Reshaping a nanobody against a Thalassotalea toxin

A tyrosine stands out on the helical face of this target, a toxin from Thalassotalea, amid a mix of nonpolar and charged side chains. The binder is a nanobody of 119 residues. All structures and binding effects here are model predictions, and none is an experimental finding.

Target sequence: MANYILSNKADSDLAEIYEYGVLNFGKEQASNYLIGLHDKFELIIQNKFIGLSADEISLGLKRALHNSHVIFYQEQDANILIVRVLRSEMDFERHLY

Starting nanobody: QVQLQESGGGLVQAGGSLRLSCAASGSPSNSFVMGWYRQAPGKLRELVAAITIGFRKLYADSVKGRFTISRDNAKNTVYLQMNSLKAEDTAVYYCNALAKPPRGSREYWGQGTQVTVSS

The predicted pose of the binder on its target:
């Protein structure tokens, strides 16, 4: 059974996305967005071709787009590690490390 | 299937305190957001407080300084400490949780617990 694991920074990224959504768009939209992100993590587990290489940032890193955010992740033996979830307009190199 | 069980409601004098608890059962993982919403008769359900798995807290303006939300991830339980209660706090309080997969609905609501503040 495949799983995804959130890094500590990714967990914080999701918390910030949720808080922003509640404050700016309301509970329903914030909840749906966060649920959608978790659904995307499941889809990545199920379909290896969804993500694109992000080796130019860090060797072995992959990325997938979800609305206004980019999901950065690494494939592991039995799991996928979600490294970060960042807004698509961010300077990814400055924020990944 | 995930179920939310609220407890701790009841009748309390104005100025008093109550502590609500909500335990999530049937989930293999912690809820990534838990919180409390309330609905008074004739009013819309409104946010009281929410807390993320990363322990970031959000409060409605009407309860700031009086209510404190916390969570215990080991027990998958959220708490609401309600101090300095006012008549305006009288409502049914509903627990809400956004839970991690597996499949199915990921947003869950409790059945509600009545809080009544009397003078």

Numbering is sequential along each chain, not by an antibody scheme. Residues belong to the nanobody unless marked as the target's. Each mutant is compared with the parent, the best design up to that point.

Q: K100, in CDR3, only grazes target Y4. Does K100Y impair binding?

A: Yes, predicted binding is greatly impaired. The mutant has no reliable pose, so its contacts cannot be read. A rigid ring may fit this loop less easily than a flexible lysine, though so faint a contact hardly explains the loss.

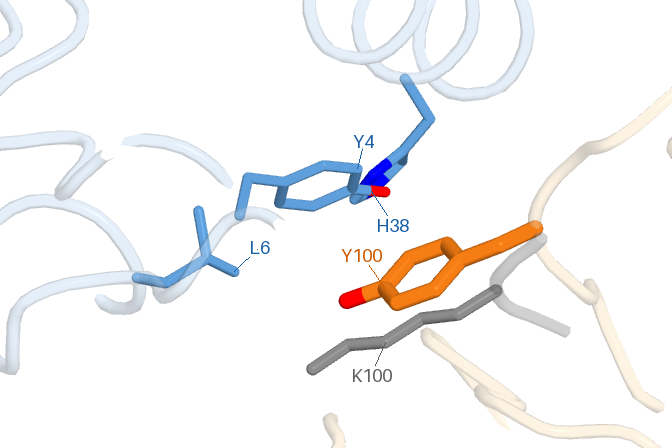
K100Y beside target Y4, L6 and H38, with the old side chain gray, the new one orange and target residues blue. Only one of the repeated predictions is pictured each time, with dashes for its possible hydrogen bonds; the description keeps to bonds found in a majority of the models.

Q: L58, in CDR2, has no consistent contact with the target. Suppose L58N were introduced. What would happen to binding?

A: It would probably weaken sharply. No convincing complex emerges. No lost contact accounts for this, but the position may need a nonpolar side chain where asparagine offers a polar amide.

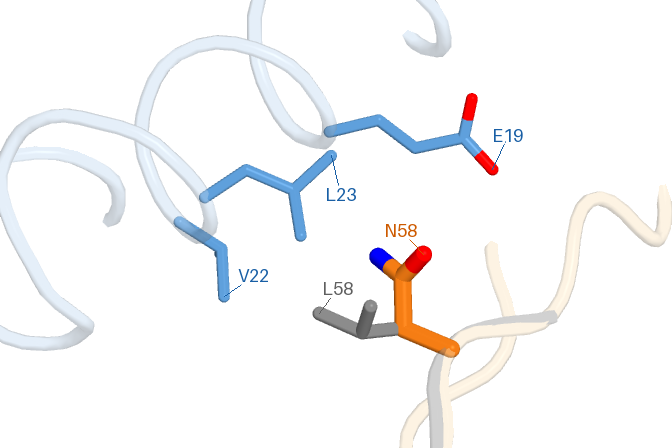
L58N laid onto the parent's pose, near target E19, V22 and L23.

Q: V33, in CDR1, brushes target Y18 and L34. Real talk, is V33D bad news for binding?

A: Yes, predicted binding suffers badly, and the model cannot settle on a pose. Aspartate would have to shed water beside an aromatic ring and a leucine, probably with nothing to offset its charge.

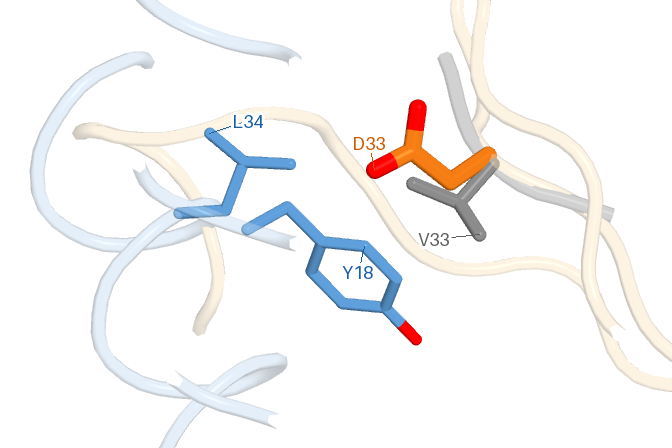
V33D laid onto the parent's pose, near target Y18 and L34.

Q: T52, in CDR2, rests against target A15. Would the nanobody bind better or worse after T52V?

A: Worse, by the prediction, and the pose becomes uncertain. Valine has nearly the shape of threonine but carries a methyl in place of the hydroxyl, which suggests that the polar group matters.

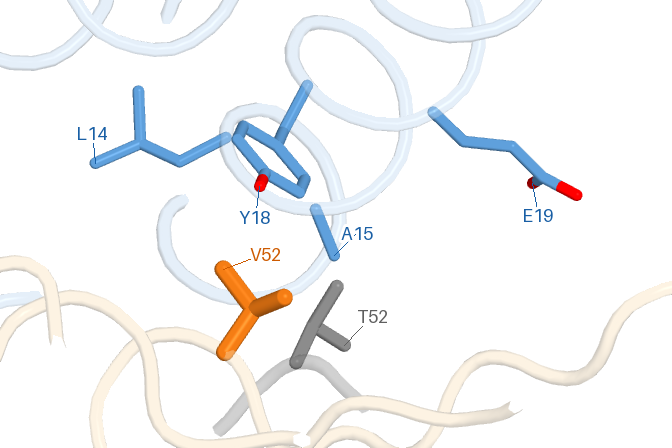
T52V with target L14, A15, Y18 and E19.

Q: L98, in CDR3, lies against target Y18 and S31. May I ask whether L98W is bad news for binding?

A: Yes, the model makes it very bad news. It finds no dependable placement for the mutant. Tryptophan is hydrophobic too, but its double ring is probably too large for the space that leucine fills.

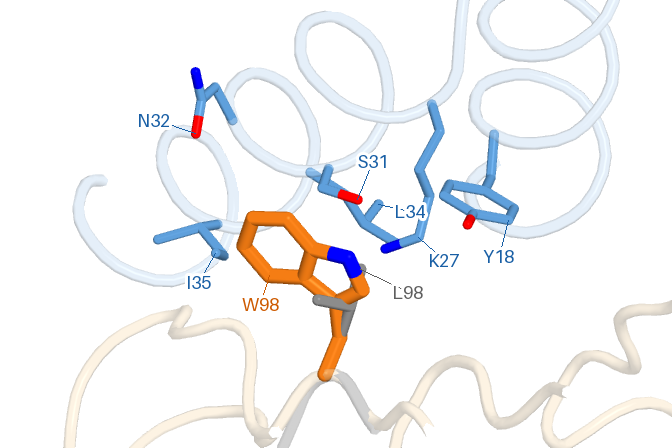
L98W laid onto the parent's pose, among target residues including Y18, S31, L34 and I35.

Q: F32, in CDR1, covers target L34, I35 and H38. Up, down or flat: how does F32T affect binding?

A: Far down in the prediction, with no trustworthy pose. Threonine is small and partly polar, so it presumably cannot replace a broad ring on this largely hydrophobic patch.

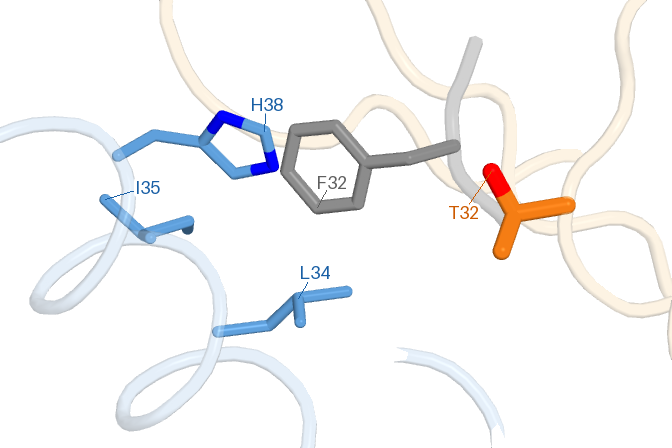
F32T with target L34, I35 and H38.

Q: F55, in CDR2, makes no lasting contact with the target. Does F55R impair binding?

A: No, it improves predicted binding, and this mutant becomes the parent. R55 only skims target D11, too little to explain the gain. A positive charge may simply suit the acidic neighbourhood better than an unused phenyl ring.

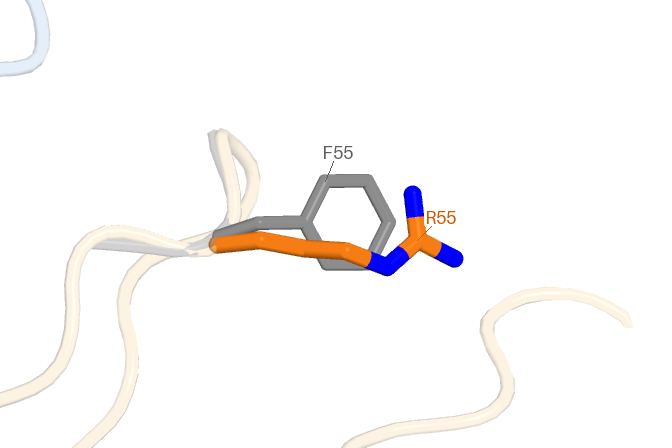
F55R with the old binder laid onto the new pose, and no target residue close enough to draw.

Q: In the new parent, L58 touches target E19. Suppose L58I were introduced. What would happen to binding?

A: It would likely improve, so L58I is carried forward with F55R. I58 keeps the contact with target E19 and also reaches target A15. Isoleucine is just as nonpolar but branches nearer the backbone, which seems to seat it better against this helix.

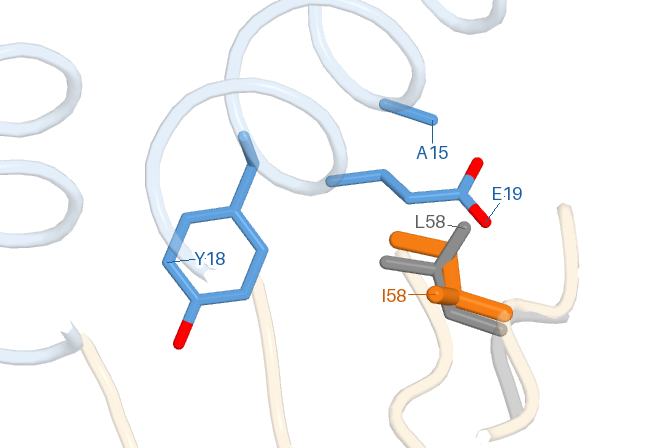
L58I with target A15, Y18 and E19.

Q: G54, in CDR2, makes glancing contact with target D11. Is G54I bad news for binding?

A: Yes, modelled binding suffers. I54 presses against target N8 and D11, while F32 loses its contact with target I35. The added bulk may nudge the nanobody off a more useful surface, and isoleucine is a poor partner for these polar residues.

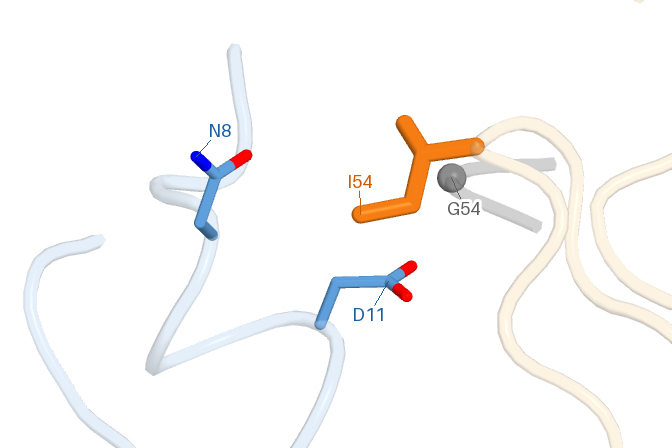
G54I with target N8 and D11.

Q: T52 now donates a hydrogen bond to target D11 as well as touching target A15. Would this parent bind better or worse after T52V?

A: Much worse, the model suggests. V52 still meets target A15 but cannot form the hydrogen bond. I53 gains contact with target L6 and D11, while L98 leaves target Y18 and K100 leaves target Y4. Both tests of this mutation suggest that the hydroxyl helps position the nanobody.

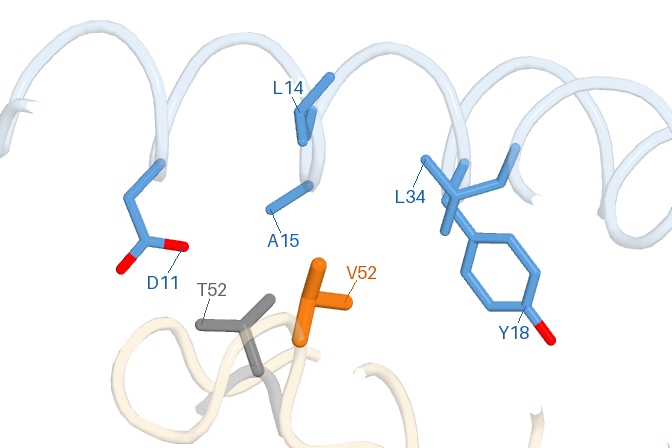
T52V with target residues including D11, A15 and Y18.

Q: F32 still spans target L34, I35 and H38. If you don't mind, is F32I bad news for binding?

A: Yes, predicted binding falls. I32 holds target L34 and H38 but misses I35 between them. Being hydrophobic is apparently not enough, and the reach of the flat ring seems to count as well.

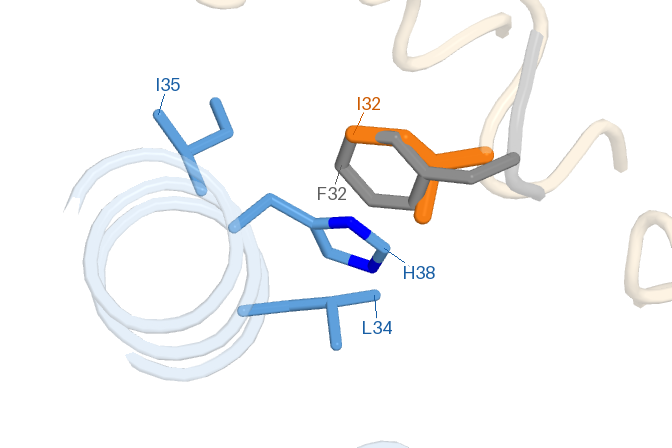
F32I with target L34, I35 and H38.

Q: K100 now lies against target Y4. Up, down or flat: how does K100Y affect this parent's binding?

A: Down, as computed. Y100 gives up target Y4 for target H38 and E42, forming a hydrogen bond to the latter, and P101 loses its contact with target H38. The ring seems to displace its neighbour, so the new bond may come at the cost of the loop's fit.

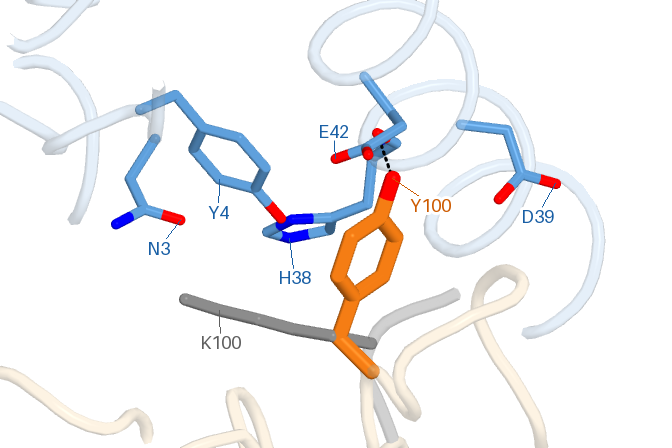
K100Y with target residues including Y4, H38 and E42.

Q: I58 sits against target A15 and E19. Does I58Y impair binding?

A: Yes, severely, according to the model, which no longer places the nanobody with confidence. Tyrosine is probably too bulky this close to the helix. Together with the asparagine result, this points to a medium-sized aliphatic side chain at position 58.

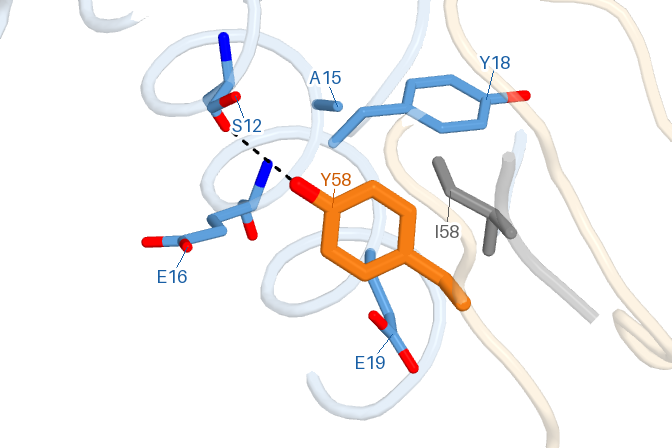
I58Y with target residues including A15, Y18 and E19.

Q: R106, in CDR3, lies along target I35 and forms a salt bridge with target D39. Suppose R106I were introduced. What would happen to binding?

A: It would probably weaken. I106 holds no stable contact, and over in CDR2, R56 loses its contact with target A15 and its salt bridge with target E16. Arginine likely suits this spot by offering a long stem to the hydrophobic residue and a charged tip to the acid.

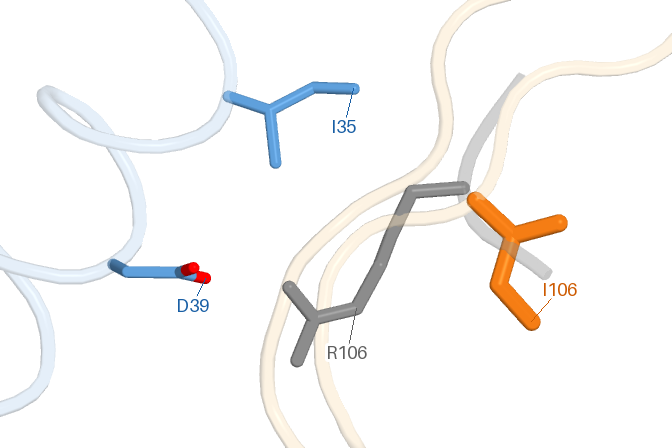
R106I with target I35 and D39.

Q: R56, in CDR2, has a hydrogen bond to target S12, a contact with target A15 and a salt bridge with target E16. So, is R56S bad news for binding?

A: No, good news: predicted binding rises, and R56S joins the parent. S56 forms a hydrogen bond to target D11, the G54 backbone does likewise, and I58 reaches target Y18. K100 lets go of target Y4, and P101 of target H38. The short side chain plausibly lets CDR2 close around the aspartate, outweighing the lost salt bridge.

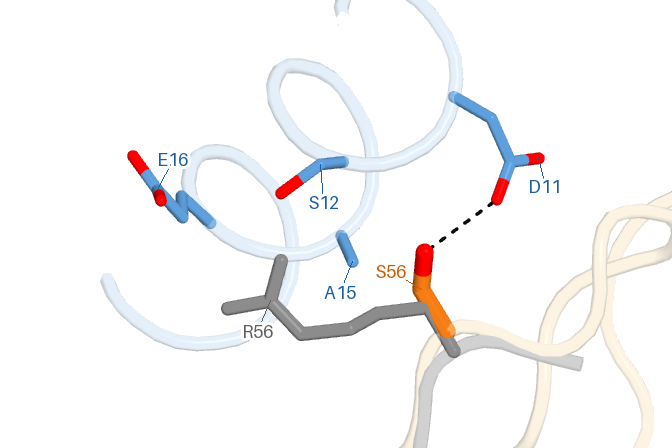
R56S with target D11, S12, A15 and E16.

Q: G54 now has that backbone hydrogen bond to target D11. Would this parent bind better or worse after G54I?

A: Far worse, in the prediction. I54 touches target L6 and D11, but the backbone bond is gone. New contacts of T52 with target D11 and of K100 with target Y4 do not compensate. Glycine probably allows a close approach or a backbone turn that isoleucine prevents.

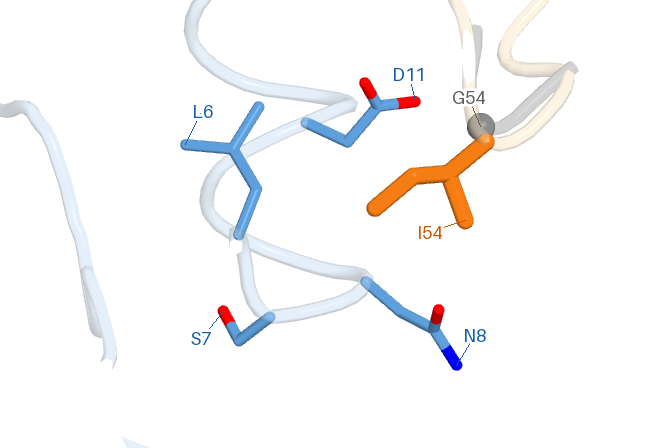
G54I with target L6, S7, N8 and D11.

Q: F32 remains on target L34, I35 and H38. Might I ask whether F32N is bad news for binding?

A: Yes, a large loss is predicted. The nanobody adopts a different pose, in which N32 touches target Y18 and E19 and forms a hydrogen bond to the latter. As with threonine and isoleucine, removing the ring is costly, which suggests that it anchors the original pose.

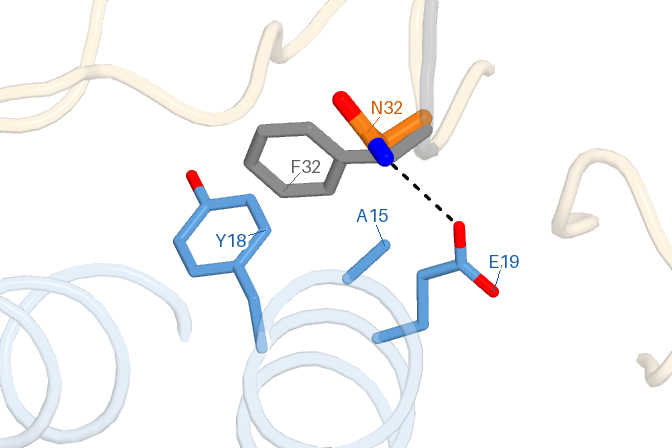
F32N with the old binder laid onto the new pose, near target A15, Y18 and E19.

Q: P102, in CDR3, has no regular contact with the target. Up, down or flat: how does P102R affect binding?

A: Flat, as far as the model can tell, so the parent stays. R102 finds no steady partner either, although S56 gains a hydrogen bond to the backbone of target S12. The position probably lies too far outside the interface to matter much.

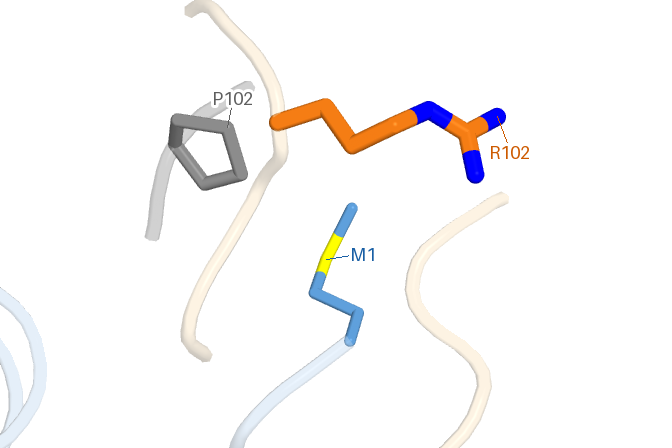
P102R with target M1.

The best design overall is F55R+R56S+L58I, with all its mutations in CDR2. It is predicted to bind far better than the starting nanobody, although its modelled interface is only moderately certain.

Final nanobody: QVQLQESGGGLVQAGGSLRLSCAASGSPSNSFVMGWYRQAPGKLRELVAAITIGRSKIYADSVKGRFTISRDNAKNTVYLQMNSLKAEDTAVYYCNALAKPPRGSREYWGQGTQVTVSS

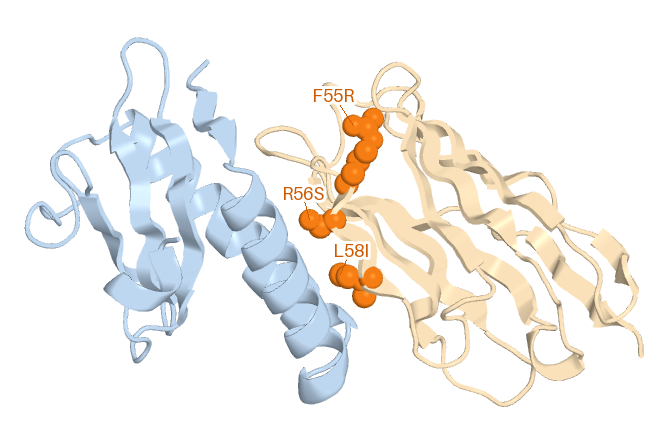
The final complex, with the target pale blue, the nanobody pale orange and the side chains that differ from the start as orange spheres.

What does this target want from a binder? Around target D11, the predictions favor small hydrogen-bond donors: the hydroxyls of T52 and S56 and the backbone of G54. Next to these they prefer arginine to phenylalanine at 55, and a compact aliphatic residue at 58, where isoleucine meets target A15, Y18 and E19.

Across the middle of the site they favor hydrophobic side chains of the right size. V33 and L98 lie against target Y18, and the ring of F32 spans target L34, I35 and H38. At the edge, R106 supplies the length and charge to engage target I35 and D39.

Other contacts appear in the model but are untested by mutation. Target K27 forms a salt bridge with E107 and a hydrogen bond with N96, and touches framework residues Y37 and W109. Y37 also forms a hydrogen bond to target Y18, E107 forms one to target S31, and framework L47 meets target V22.

The predictions argue against a smaller side chain at 32, an acid at 33, loss of the hydroxyl at 52, bulk at 54, an amide at 58, larger rings at 58, 98 or 100, and a short nonpolar residue at 106. They also warn against judging by a single contact, since a mutant can gain a hydrogen bond and fare worse, or give up a salt bridge and fare better.